The starting design was a 64-residue helical minibinder directed at NirD, the nitrite reductase small subunit of an unclassified Salinibacterium. All structures and binding outcomes described here were computed, not measured.

Target sequence: MTLLESPPHHAPPLLFAPQWHTVCSSSELESGWAVAALVGDRQVAIAVVGGEVFAVSHLDPMSGAPVMARGIVGSRRAEGEGHRPTITSPLLKQVYDLRTGRCYNDPDLMLECYPTRVVDGMVEVGVPM

Starting binder sequence: SPRREFLLRRLEMQARQGFINPETYEEMSAAIERMSDEELEELDSGTPGLEFLEYILRYVEENR

Helix 1 of the binder lay along a target loop. Binder F6 rested on target R102 and M110, R9 on target D108, R10 on target T100 and M110, and M13 on target M110 and E112. At the end of the helix, Q17 met target R42, E112 and C113. In the following binder loop, F19 sat against target P115, V127 and P128, and N21 against target F16. Further along, binder D44 formed a salt bridge with target R102, and S45 made a backbone hydrogen bond to target R84. Helix 4 placed L50 on target P115 and L57 on target L14. Each mutant was built on and compared with the baseline, the best design up to that point.

## Mutant 1: R10W/P48N

R10W/P48N was predicted to be a strongly affinity-reducing change and was discarded. Binder R10 had lain against target T100 and M110, while loop residue P48 only grazed target R99. The mutant could not be placed reliably on the target. A rigid indole may fit poorly where a flexible arginine had been, but neither substitution was tested alone.

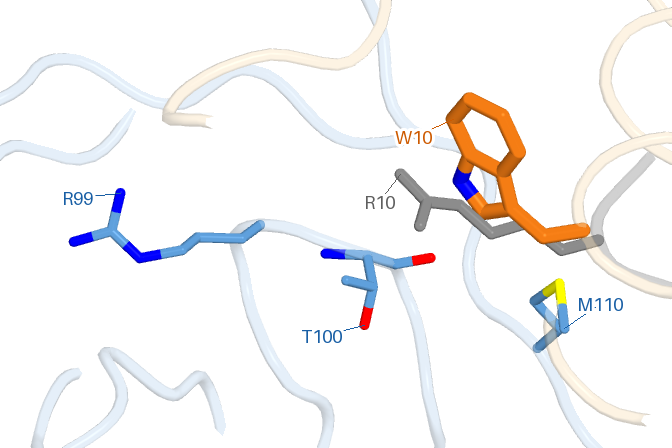
R10W near target R99, T100 and M110, with the old side chain in gray, the new one in orange and target residues in blue. Each close-up shows one of several predicted models, with close polar atoms joined by dashes; a bond that most other predictions lack is treated as absent in the text.

## Mutant 2: G18F

G18F greatly weakened predicted affinity and was not kept. Binder G18, in the loop just after helix 1, had made only glancing contact with target F16 and P128. With phenylalanine there, no dependable binding mode emerged. The ring may have lacked room, or the turn may have required glycine's backbone freedom.

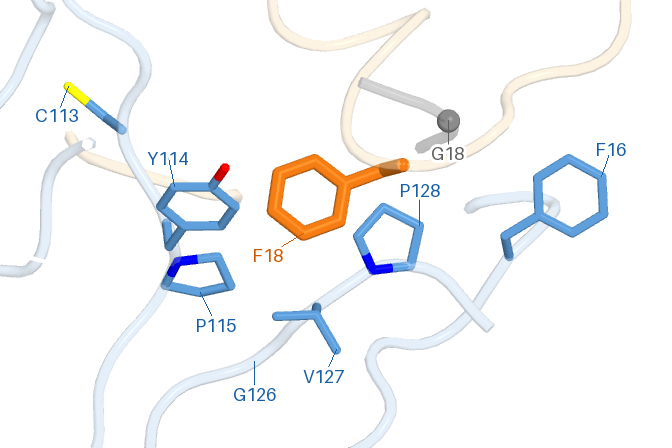
G18F laid onto the earlier design's pose, with target residues including F16, Y114, P115 and P128.

## Mutant 3: F19K/D44W

With F19K/D44W, modelled engagement with the target faded sharply, and the starting design remained the baseline. The substitutions removed the binder's aromatic ring from target P115, V127 and P128 and its carboxylate from target R102, and the resulting pose was uncertain. Lysine is a poor match for a nonpolar patch and tryptophan cannot form a salt bridge, so either could have caused the loss.

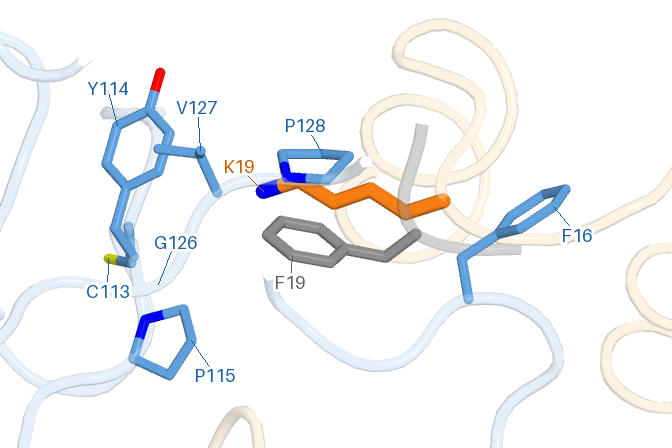
F19K superposed on the earlier design's pose, with target residues including P115, V127 and P128.

## Mutant 4: Q17M/P48G

The Q17M/P48G mutant was predicted to bind more strongly than the baseline and replaced it. Binder M17 retained the backbone hydrogen bond to target R42 and the packing on E112. It gave up glutamine's hydrogen bond to the target C113 backbone but reached target Y114, whose aromatic ring suits a flexible, nonpolar thioether. Binder G48, like the proline before it, only brushed target R99.

Elsewhere, binder Q14 picked up a hydrogen bond to the target C113 backbone, F19 gained packing on target Y114, and F6 gained packing on target T100. Closer packing around Y114 is a plausible explanation, although a more flexible loop at binder position 48 may also have contributed.

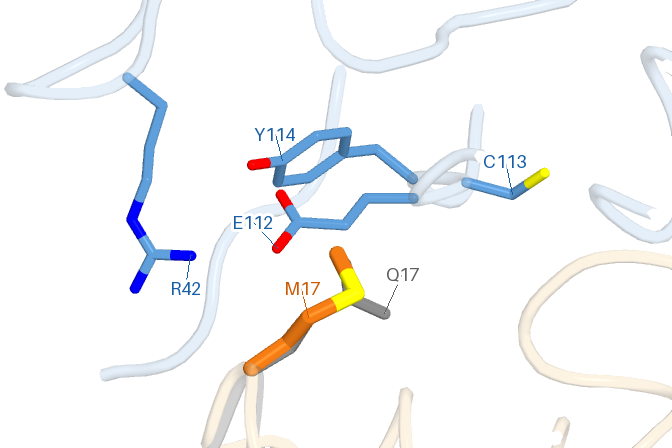
Q17M beside target R42, E112, C113 and Y114.

## Mutant 5: G18L

G18L rendered the binder far less adherent in the prediction and was dropped. The glycine had skimmed target F16 and P128, whereas the leucine mutant had no trustworthy placement. An aliphatic side chain thus fared like the aromatic one, suggesting that the difficulty was not specific to a ring.

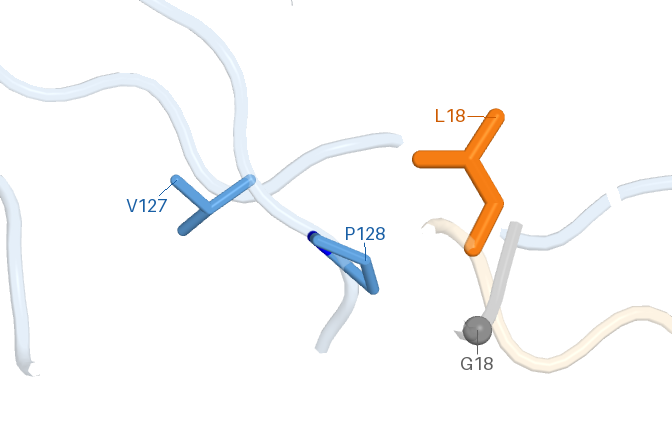
G18L laid onto the earlier design's pose, near target V127 and P128.

## Mutant 6: G18A

For the modelled complex, G18A was a strongly affinity-reducing change, and glycine was retained. Adding only a methyl group where binder G18 had lightly touched target F16 and P128 left the pose unresolved. Since all three replacements fared badly regardless of size, this loop probably needed either a backbone conformation favored by glycine or an approach too close for any side chain.

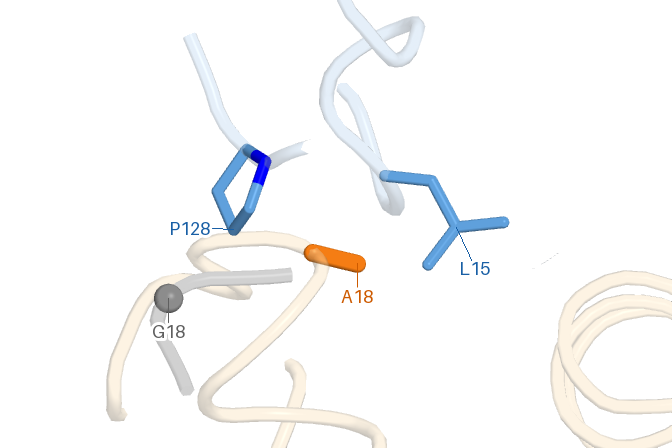
G18A superposed on the earlier design's pose, near target L15 and P128.

## Mutant 7: I20S

I20S weakened computed affinity for the target and was not carried forward. Neither isoleucine nor serine at this binder loop position touched the target consistently, so the contacts did not explain the result. Isoleucine may have helped support the loop that presented neighboring F19.

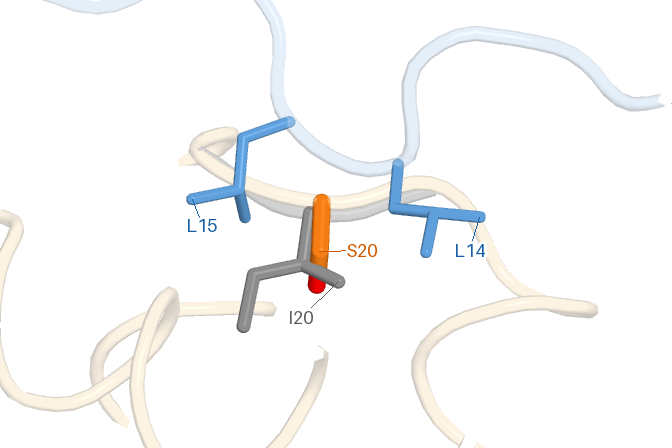
I20S with target L14 and L15.

## Mutant 8: M17K/I20Y

The M17K/I20Y mutant's engagement with the target was expected to fall steeply, and the baseline stood. Binder M17 had packed against target E112 and Y114, while I20 had no persistent partner. No reliable complex was obtained for the mutant. Lysine might have seemed a natural partner for target E112, but any such benefit was apparently outweighed by lost methionine packing, disturbance of the loop by tyrosine, or both.

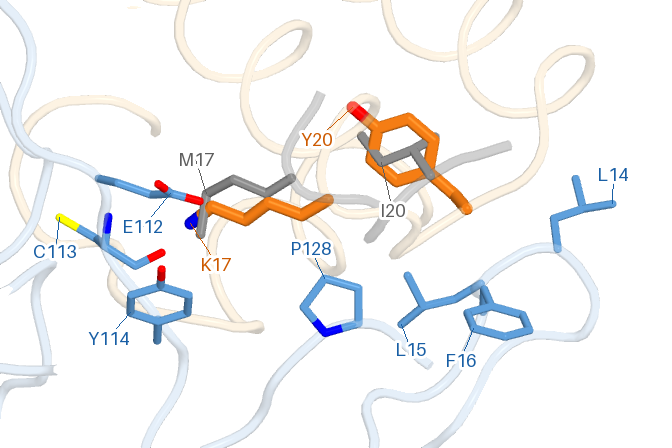
M17K/I20Y with target residues including L15, F16, E112 and Y114.

## Mutant 9: N21S

The N21S mutant was predicted to bind about as strongly as the baseline and was not adopted. Binder N21 had rested on target F16 in the starting design, but that contact was no longer steady in the baseline, and serine made none either. Exchanging one small polar loop residue for another apparently cost little.

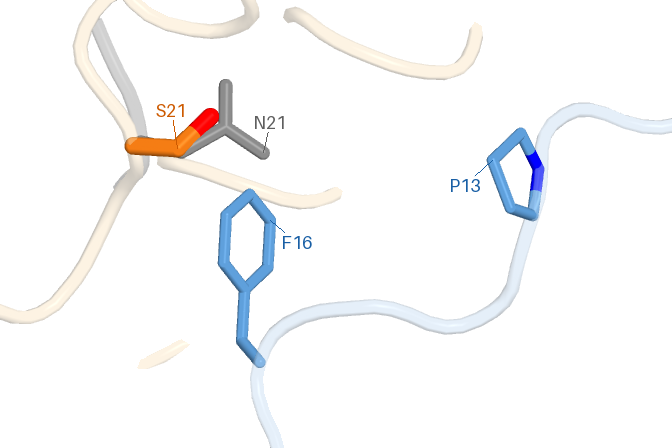
N21S with target P13 and F16.

## Mutant 10: G49M

G49M made the binder adhere more tightly in the prediction and joined Q17M/P48G in the baseline. In helix 4, binder G49 had only grazed target R99 and P115. Methionine packed against target P115, whose nonpolar ring was already contacted by binder F19 and L50. Binder G46 also gained a backbone hydrogen bond to target R84, while F6 lost its packing on target T100 and Q14 its hydrogen bond to the target C113 backbone.

Fuller coverage of the proline probably outweighed those losses. Methionine also favors helices more than glycine does and may have steadied this segment.

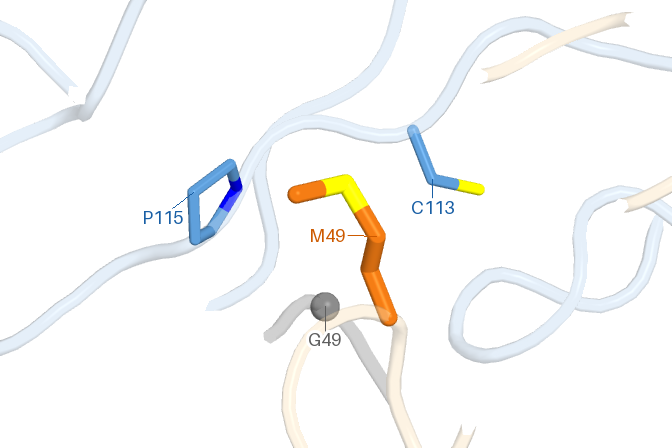
G49M beside target C113 and P115.

## Mutant 11: L57Q

L57Q was computed to be a roughly affinity-neutral change and was not kept. From helix 4, binder L57 had contacted target L14 and L15, whereas glutamine reached only L14. Its methylene groups could evidently supply part of the packing, and the contact with target L15 seemed to matter little.

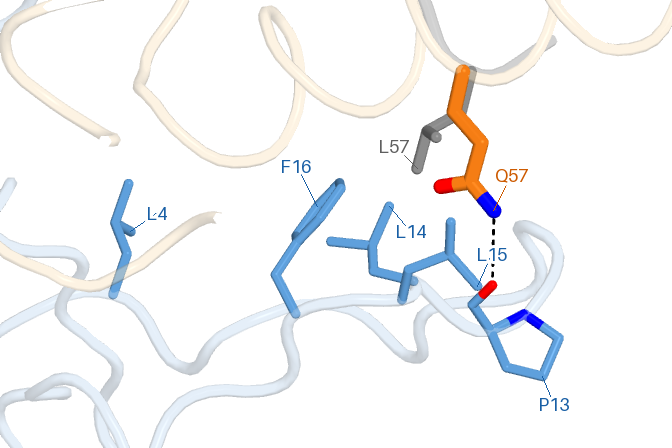
L57Q with target residues including P13, L14, L15 and F16.

## Mutant 12: E54R

E54R left predicted affinity essentially as it was, and the baseline was unchanged. Binder E54, in helix 4, had no lasting contact with the target, while the longer arginine reached target M1. Chain ends are often mobile, which may explain why this added contact brought no clear benefit.

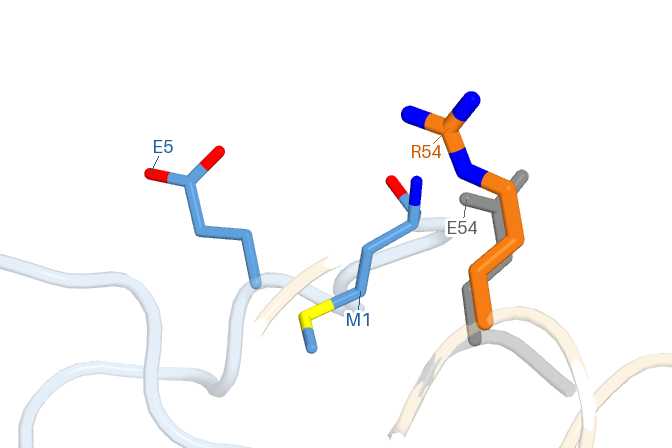
E54R with target M1 and E5.

## Mutant 13: V60I

With V60I, modelled engagement remained about steady, and valine was retained. Neither residue at this position in binder helix 4 made sustained contact with the target. An extra methylene on a branched, nonpolar side chain presumably had little to offer away from the interface.

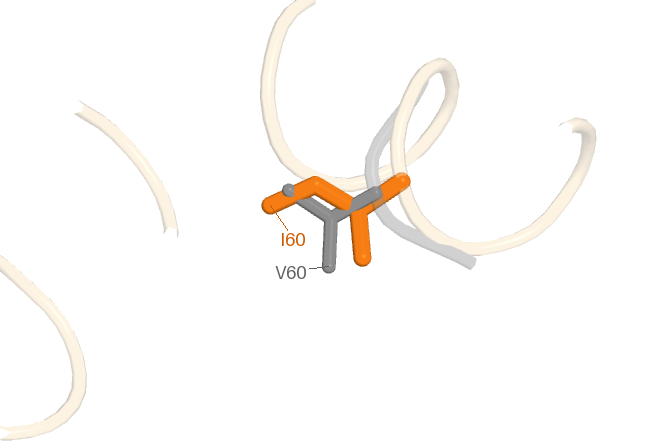
V60I, with no target residue close enough to be drawn.

## Mutant 14: F6W/L50E

The F6W/L50E mutant was expected to bind about as well as the baseline and was set aside. In helix 1, binder W6 lay on target R102 and M110 as phenylalanine had. In helix 4, E50 lost leucine's contact with target P115. Binder R10 also lost a hydrogen bond to the target R99 backbone and its packing on target M110. Both substitutions may have been tolerated, or a gain from the larger ring may have offset the losses.

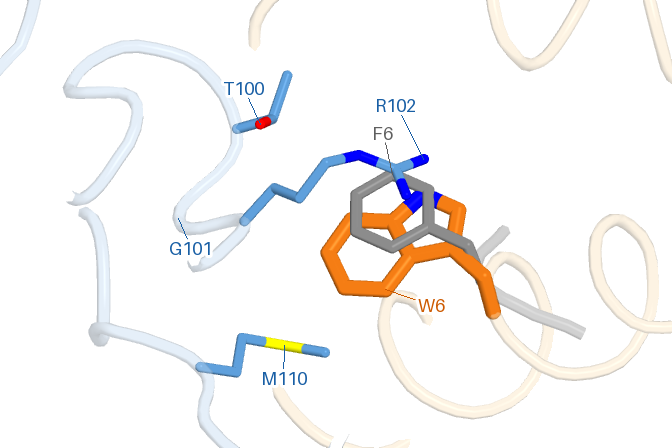
F6W beside target T100, G101, R102 and M110.

## Mutant 15: E61N

E61N rendered the modelled binder neither clearly more nor less adherent and was not adopted. Binder E61, late in helix 4, had made marginal contact with target L14, and the shorter, neutral asparagine had no regular partner. The charge at this peripheral site appeared dispensable.

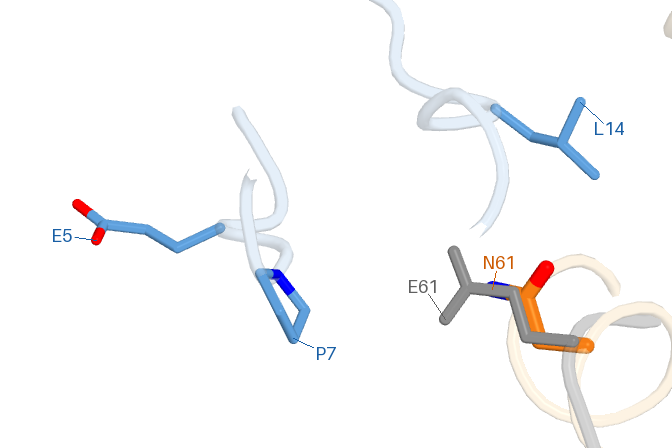
E61N with target E5, P7 and L14.

## Mutant 16: T24M

T24M was an approximately affinity-neutral change in the predicted complex and was not carried forward. Binder T24, in helix 2, had lightly touched target P13 and L15. Methionine settled against target L15, and binder R9 gained a salt bridge with target D108. The added contacts did not account for the flat outcome, though they may have been too exposed to contribute much.

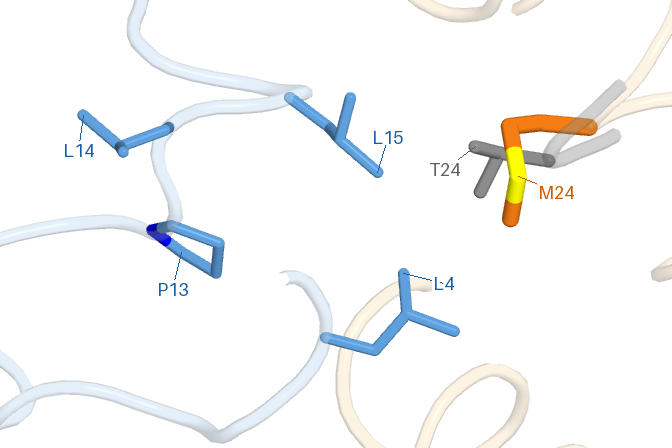
T24M with target L4, P13, L14 and L15.

## Final design and target preferences

The best design overall was Q17M/P48G/G49M. It was predicted to bind far better than the starting design, and its interface was modelled with confidence.

Final binder sequence: SPRREFLLRRLEMQARMGFINPETYEEMSAAIERMSDEELEELDSGTGMLEFLEYILRYVEENR

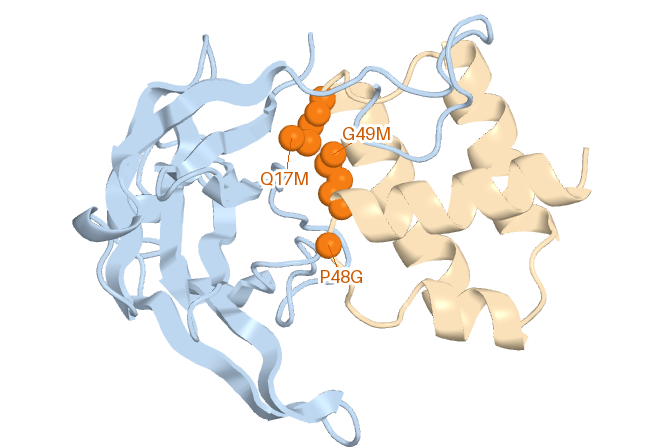
The whole final complex, with the target in pale blue, the binder in pale orange and the side chains that differ from the start as orange spheres.

The predictions favored nonpolar coverage of the target surface around Y114 and P115. Binder F19 spanned both residues and reached target G126, V127 and P128, with M17 on target E112 and Y114, and M49 and L50 on target P115. Methionine at binder position 49 helped on its own, whereas methionine at 17 was introduced only together with glycine at 48.

The rest of the interface rested largely on binder F6, R9, R10 and M13, whose aromatic or long side chains surrounded target M110. Acidic binder D44 paired with target R102, and binder G46 made a backbone hydrogen bond to target R84. The substitutions tried at binder positions 21, 24, 54, 57, 60 and 61 made little predicted difference, as did F6W/L50E.

The predictions argued most clearly against replacing binder G18, and they preferred isoleucine to serine at position 20. They also disfavored R10W/P48N, F19K/D44W and M17K/I20Y, without separating the members of each pair. Overall, they favored a binder that kept its glycine turn and salt bridge and presented aromatic or flexible nonpolar side chains to target Y114 and P115.